# Designing a minibinder for an Ada metal-binding domain protein

The target is an Ada DNA repair metal-binding domain-containing protein from Actinomycetes.

Target sequence: MSRTALKTLRAPTPTISGAAAVGTKLTAKPGTWTSGTARSYRWYADGKAISGATRSTFTPSTAQQGKRITVQVTGKRSGYSTVTRTSKATLKVARSSTPKITGSATAGKTLSASVGTWTSSTSFSYQWRANGTSIKGATSRTYKVASAHTGKRISVVVTGRKSGHTTLTRTSASTATVQKAAPAKRPTSVKHTSSSWNCPKDYPIKGNASSRIYHMPSGQYYDRTNPEYCFATESAARSAGYRASQR

Starting design: MSNKEIIKKAKAELAELQDAYMQYLEKEIKEKKADMKGLKKQLKETQKKLAKLKGDKDSDEAQTLKITAKALKNYIKTEKAELKKEKAEKKKAS

In silico complex, binder last:
Amino acid sequence: MSRTALKTLRAPTPTISGAAAVGTKLTAKPGTWTSGTARSYRWYADGKAISGATRSTFTPSTAQQGKRITVQVTGKRSGYSTVTRTSKATLKVARSSTPKITGSATAGKTLSASVGTWTSSTSFSYQWRANGTSIKGATSRTYKVASAHTGKRISVVVTGRKSGHTTLTRTSASTATVQKAAPAKRPTSVKHTSSSWNCPKDYPIKGNASSRIYHMPSGQYYDRTNPEYCFATESAARSAGYRASQR
Amino acid sequence: MSNKEIIKKAKAELAELQDAYMQYLEKEIKEKKADMKGLKKQLKETQKKLAKLKGDKDSDEAQTLKITAKALKNYIKTEKAELKKEKAEKKKAS
């Protein structure tokens, strides 16, 4: 009794959609098979079957980090020879995490990107943004907040790459609204160099260096003191080792 | 061992090392070609996602996809230059 020869399935090579990354879904794209073909799936990491990975989708865990993913599609139909097709391998599965911004969101202050956990030896690049718009030239791990961004929210986009691996891009949460800069700190004292006995308006307290006595503008001897130093506040004078005049 | 025998043995050892180096270069070139195809595929998928957002070009998602695509283009350019150097090295060694 001769057997009828089995027919040949139309069985294209499958592809994988999605980036090979920990926590990112991969989708098998089986292509167009002969109508009525029952298809089954099996996912592989570096050529070894991944236990339980038999759906048309697969999300790598840390167990697949550094490995290349393939998918096999097996097609069966009564009257046809069974066919198995294997996809090309992905890039190596990469790991990433959402970056965080540290530092004060204040004009003139420096923010830093903290990348968290990524594939070991990943090379990073950065792009800082204000209200979601890239800040031209702000590509370092740190960013000194420009005063022009007062009232905006800062975020950073981190890109990680490593040879053979999927390239991954993650965006931080935005900071709080950028606050305007604190007033610049200025000297609390100045050396008196004028021939007049007057201190500058902003440094009204007279210091006599030989006696280490300071004189308030309201003091009895203020007008009769030829200062060597002028202080902005009593605290500045005391910190420089001066004592208050008793009068 | 005669000088002729010493030279013949040395030439055989050199040929063995040259063959091993050629096999190393061939493997490296093949792997870089495959990895570059993977990066180009990742770029195409990124650009496709960006194209689907054409009516919302200024969204955070669209801006992130633009940054991703730029990073991939630069990385592909770097890998292409390295592959060219390795191909030139293989040609010199052949």

All structures here are computed, and every gain or loss in binding is a model's prediction rather than a measurement.

## The binder's first helix

In the starting design, Asp35 forms a salt bridge with target Arg68, Asp35 and Leu39 rest against target Leu91, and Tyr75 meets target Arg161 and the Lys162 backbone. Is a design with Asp35Phe, Leu39Gly and Tyr75Phe predicted to bind more strongly, more weakly or the same?

Much more weakly, with no reliable placement on the target. Losing the salt bridge or the leucine's bulk could matter, but the three changes cannot be separated.

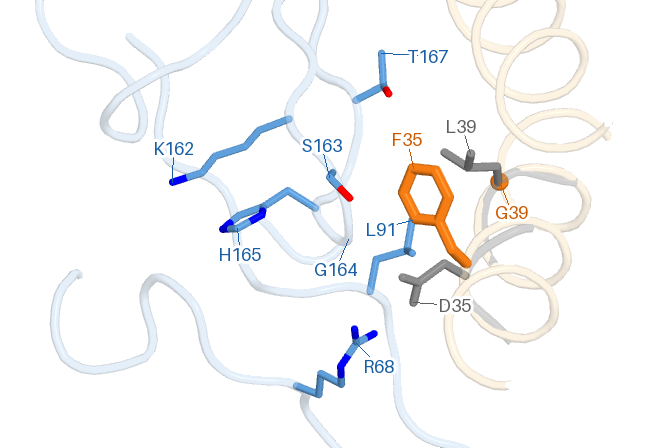
Asp35Phe and Leu39Gly overlaid on the earlier pose near target Arg68 and Leu91, with old side chains gray, new ones orange and target residues blue. In every panel, a dashed line is a polar contact in that particular model; some don't hold up in repeat predictions, and the text doesn't count them.

Binder Gly38 grazes target Leu91, while Lys41 and Glu45 hydrogen-bond to the target backbone at Ile16 and Gly18. Will Gly38Ala, Lys41Arg and Glu45Arg together worsen predicted binding?

Yes, greatly. The model finds no convincing complex. Added bulk or the charge reversal may disturb this surface, and the starting design stays.

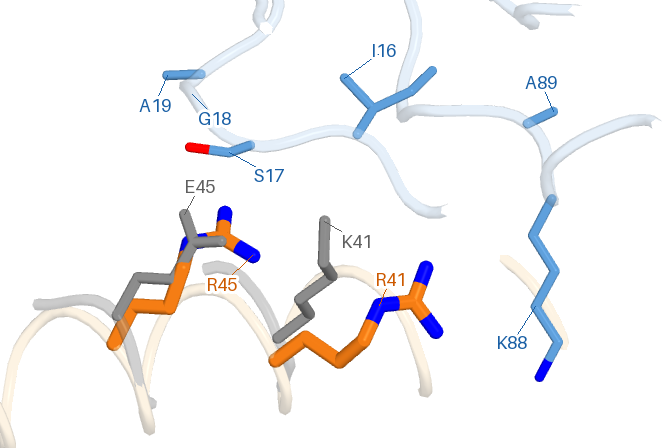
Lys41Arg and Glu45Arg near target Ile16, Gly18 and Lys88.

What does Leu39Phe alone do to predicted binding, given that the leucine lies against target Leu91?

It erodes binding severely, leaving no trustworthy pose. Both side chains are hydrophobic, so the ring's size or shape is the likely problem.

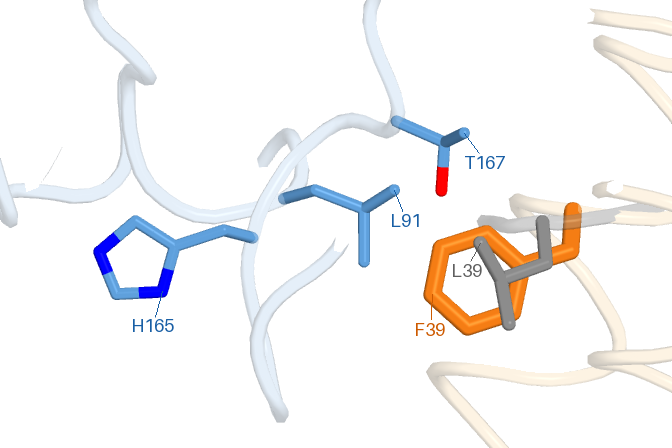
Leu39Phe overlaid on the earlier pose beside target Leu91, His165 and Thr167.

## Around target Arg161 and the neighboring loop

On the binder's second helix, Gln63 brushes target Arg129 and Gly132, Tyr75 touches target Arg161 and hydrogen-bonds to the Lys162 backbone, and Glu79 has no lasting partner. Do Gln63Lys, Tyr75Phe and Glu79Asp make a stronger, weaker or unchanged binder in the model?

A stronger one, which becomes the working design. Phe75 lies against target Ser125, Thr159 and Arg161, Asp79 forms a salt bridge with Arg161, and Lys63 only skims target Gly132 and Thr133. The binder also shifts: Asp35 leaves target Arg68 and Leu91 for Ser163 and Gly164, and binder Gln42 picks up Leu91. Better seating around Arg161 may explain the gain, though this design cannot credit any one change.

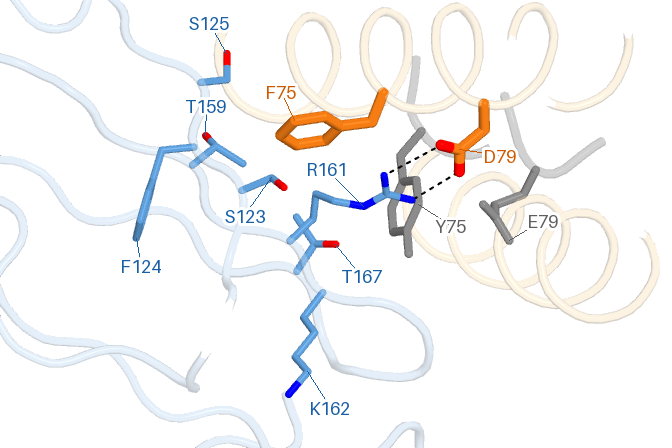
Tyr75Phe and Glu79Asp with target Ser125, Thr159 and Arg161.

Binder Asp35 now holds target Ser163 and the Gly164 backbone, Leu39 lightly touches target Arg161 and Thr167, and Gln42 meets target Leu91 and hydrogen-bonds to Thr167. Are Asp35Glu, Leu39Asp and Gln42Tyr expected to weaken binding?

Yes, sharply, and no dependable pose remains. Tyrosine may be unable to reproduce the glutamine's hydrogen bonds, though either other change could also be responsible.

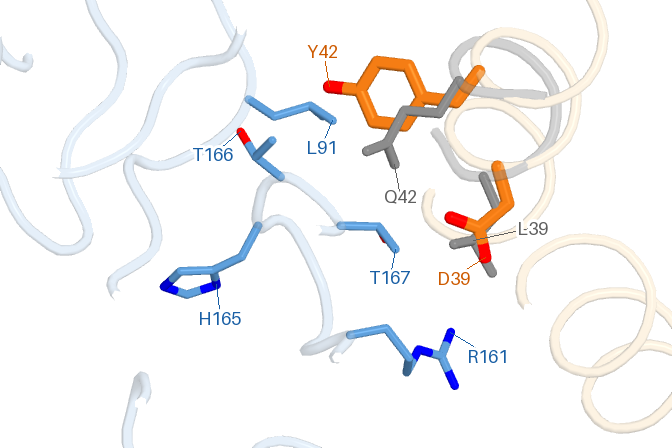
Gln42Tyr and Leu39Asp overlaid on the earlier pose near target Leu91, Arg161 and Thr167.

How does Leu39Gln affect modelled binding, when the leucine makes only glancing contact with target Arg161 and Thr167?

It weakens binding greatly. Gln39 still grazes Arg161, but binder Gln42 loses its packing against target Leu91, and Phe75 loses target Ser125. Leucine may brace its neighbors in a way that a polar side chain cannot.

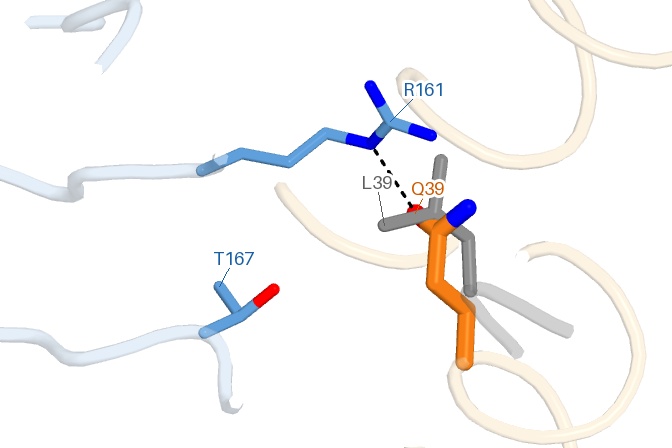
Leu39Gln beside target Arg161 and Thr167.

Binder Phe75 sits against target Ser125, Thr159 and Arg161. Where does the reversal Phe75Tyr fall in the predictions: stronger, weaker or unchanged?

Far weaker, with no credible pose. The only addition is a hydroxyl, which may lack room or a partner in the shifted arrangement. The starting design accommodates tyrosine, so this preference seems to depend on the surroundings.

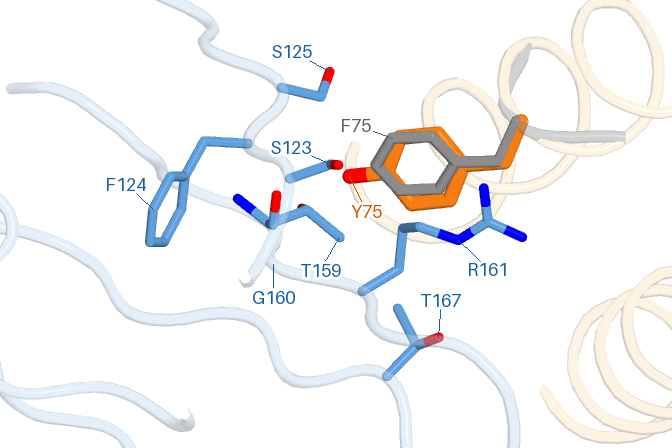
Phe75Tyr overlaid on the earlier pose among target Ser125, Thr159 and Arg161.

Asp79Ala removes the binder side chain that forms a salt bridge with target Arg161. Is the variant predicted to bind worse?

No, about equally, and the working design keeps Asp79. Ala79 makes no steady contact, while binder Leu39 settles against Arg161. The bridge appears dispensable, perhaps because water competes for exposed charges or because the new packing compensates.

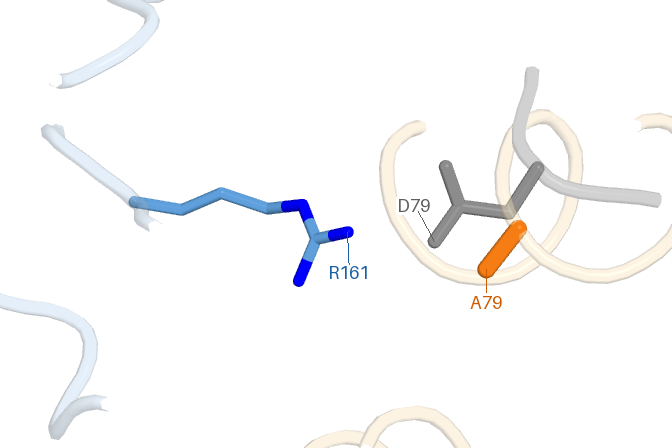
Asp79Ala next to target Arg161.

Binder Asp35 contacts target Ser163 and Gly164, Leu72 rests on target Thr167, and Asp79 pairs with target Arg161. What is the computed effect of Asp35Asn, Leu72Ala and Asp79Asn?

Binding falls steeply, and the model cannot place the binder with confidence. Since position 79 can do without its charge, a gap left by the small Ala72 is a plausible cause, though it is not tested alone.

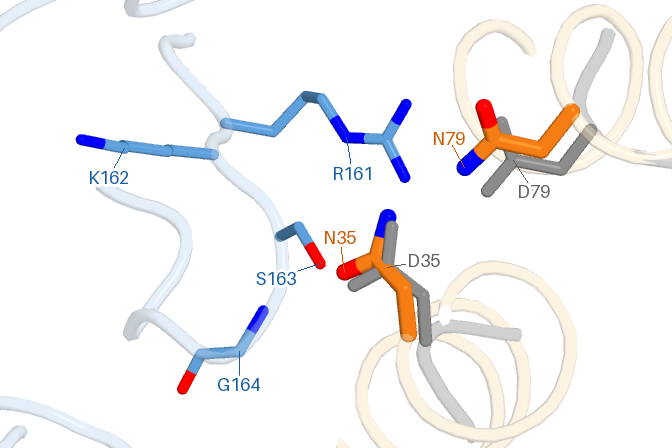
Asp35Asn and Asp79Asn overlaid on the earlier pose near target Arg161, Ser163 and Gly164.

Asp35Gly and Leu72Ile alter the same binder contacts with target Ser163, Gly164 and Thr167, while Lys52Glu replaces a residue with no regular target partner. Should this combination be forecast as stronger, weaker or unchanged?

Essentially unchanged, so it is not carried forward. Gly35 merely brushes Ser163, Glu52 stays clear of the target, and Ile72 still covers Thr167. This suggests that the Asp35 contacts are optional and that isoleucine supplies enough nonpolar bulk at 72.

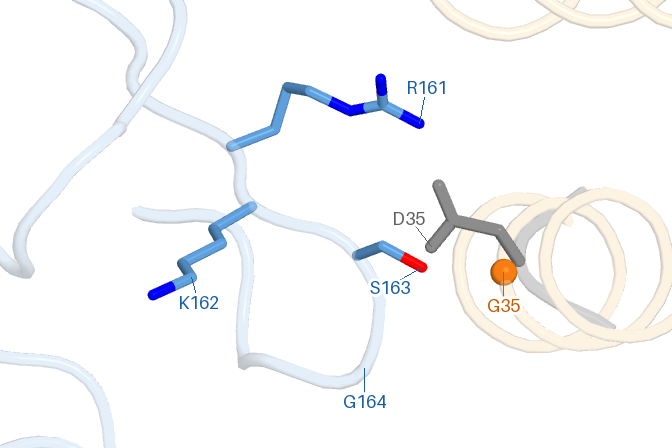
Asp35Gly beside target Ser163 and Gly164.

Binder Asp60 and Asp79 form salt bridges with target Arg129 and Arg161, respectively, and Phe75 covers target Ser125, Thr159 and Arg161. Would Asp60Glu, Phe75Lys and Asp79Gln lower predicted binding?

Yes, by a wide margin, with no reliable complex. Lys75 is a likely suspect because it replaces a flat ring with a positive charge beside an arginine, but the changes are not separated here.

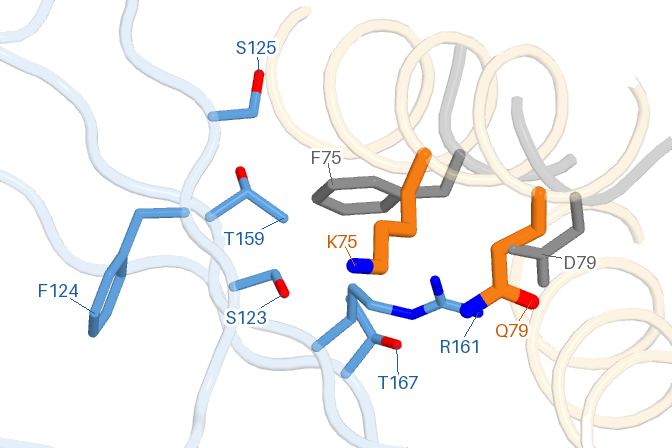
Phe75Lys and Asp79Gln overlaid on the earlier pose near target Ser125, Thr159 and Arg161.

## The second helix near target Arg129

Asp60Gln neutralizes the binder's salt-bridge partner for target Arg129. What happens to modelled binding?

It stays about the same, and Asp60 is retained. Gln60 hydrogen-bonds to Arg129, and binder Thr64 gains a hydrogen bond to it too. Neutral polar contacts apparently stand in for the charge pair.

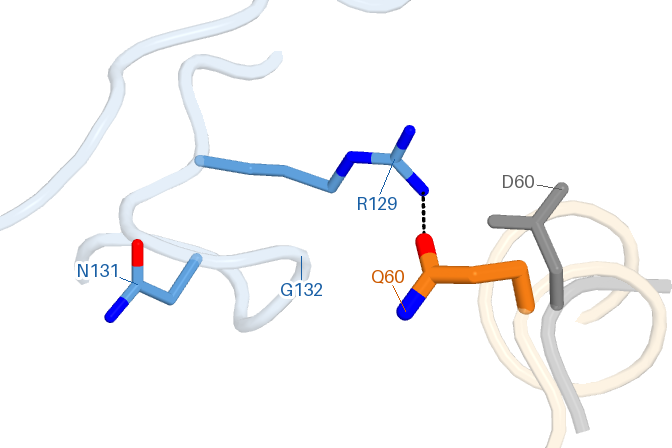
Asp60Gln with target Arg129, Asn131 and Gly132.

In the working design, Thr64 only grazes target Arg129, Thr169 and Thr171. Does the model class Thr64Ile as stronger, weaker or no different?

Stronger, and Ile64 joins the working design. It touches the same three residues just as lightly, so the contacts do not explain the gain. Isoleucine is more hydrophobic and generally suits a helix better than threonine, and either property might help.

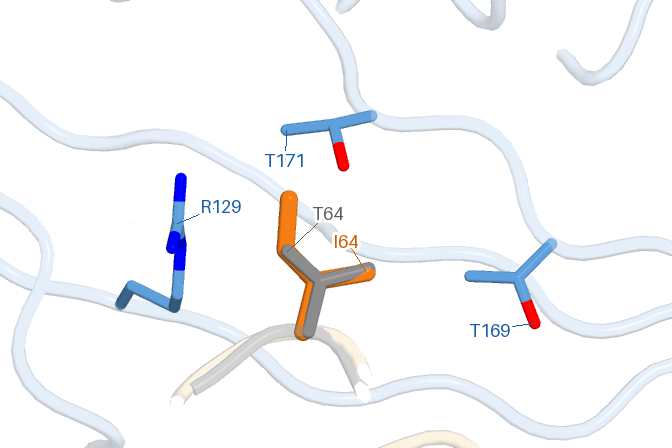
Thr64Ile facing target Arg129, Thr169 and Thr171.

Asp60Glu, now on its own, lengthens the binder side chain paired with target Arg129. Is binding expected to suffer?

No, it is about equal, so the working design stands. Glu60 keeps the salt bridge, and binder Ile64 gains packing against target Val157. The flexible arginine can probably accommodate either length.

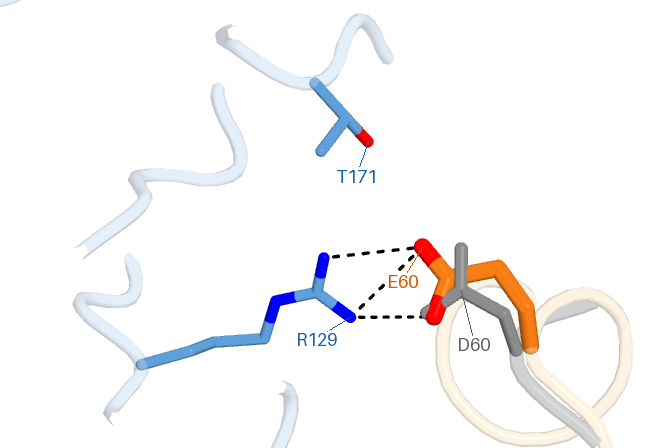
Asp60Glu near target Arg129 and Thr171.

Binder Leu39 skims target Arg161 and Thr167, Ile64 skims target Arg129, Thr169 and Thr171, and Leu72 lies on Thr167. How do Leu39Val, Ile64Val and Leu72Phe alter predicted binding?

They erode it badly. The binder shifts, with Val39 grazing Arg161, Val64 meeting target Val157 and Phe72 remaining on Thr167. All three stay hydrophobic, so shape is the likely issue, though no single change can be blamed.

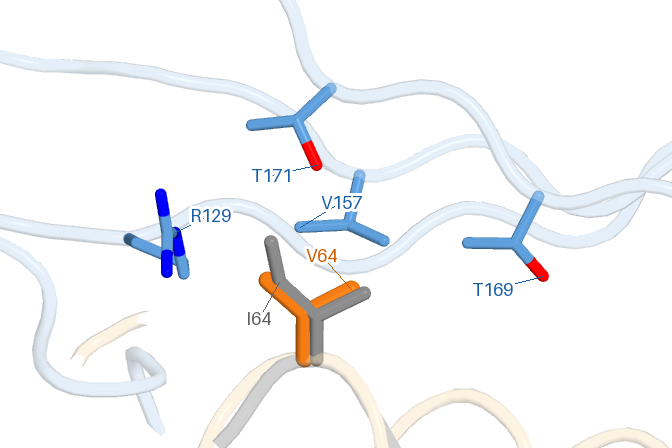
Ile64Val near target Arg129, Val157, Thr169 and Thr171.

## What the target wants

The best design carries Gln63Lys, Thr64Ile, Tyr75Phe and Glu79Asp. It has a confidently modelled interface and is predicted to bind far better than the start.

Final design: MSNKEIIKKAKAELAELQDAYMQYLEKEIKEKKADMKGLKKQLKETQKKLAKLKGDKDSDEAKILKITAKALKNFIKTDKAELKKEKAEKKKAS

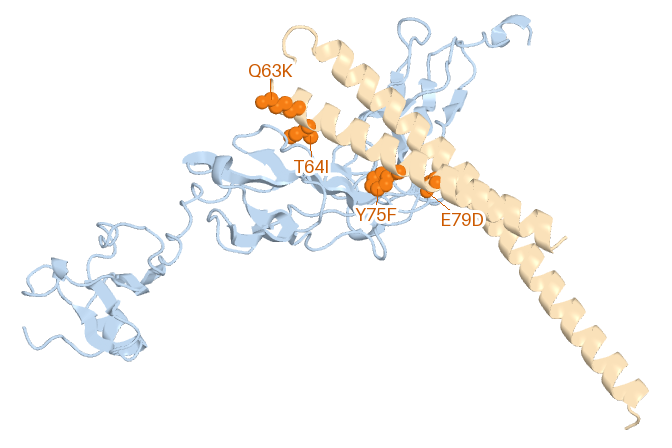
The whole final complex, with the target pale blue, the binder pale orange and the changed side chains as orange spheres.

The predictions favor a helix that lays mostly nonpolar side chains across the target's strands and adjoining loop. Binder Ile67 meets target Gln127 and Val157, Ala71 meets Thr159, Leu72 meets Thr167, and Phe75 meets Ser125 and Arg161. Binder Thr68 and Gln42 add hydrogen bonds to target Thr169 and Thr167, respectively. Positions 67, 68 and 71 are never varied, so their preferences remain unknown.

The clearest predicted preferences in the binder are phenylalanine over tyrosine at 75, isoleucine over threonine at 64, and leucine at 39 despite its slight contact. Leucine or isoleucine appears to suit 72. The acidic residues are more forgiving: 60 accepts aspartate, glutamate or glutamine, 79 accepts alanine, and 35 accepts glycine in the one combination tried.

The predictions argue most directly against phenylalanine or glutamine at 39 and, in the final pose, tyrosine at 75. Lysine at 75, tyrosine at 42, and alanine or phenylalanine at 72 also warrant caution, although each fares poorly only alongside other changes.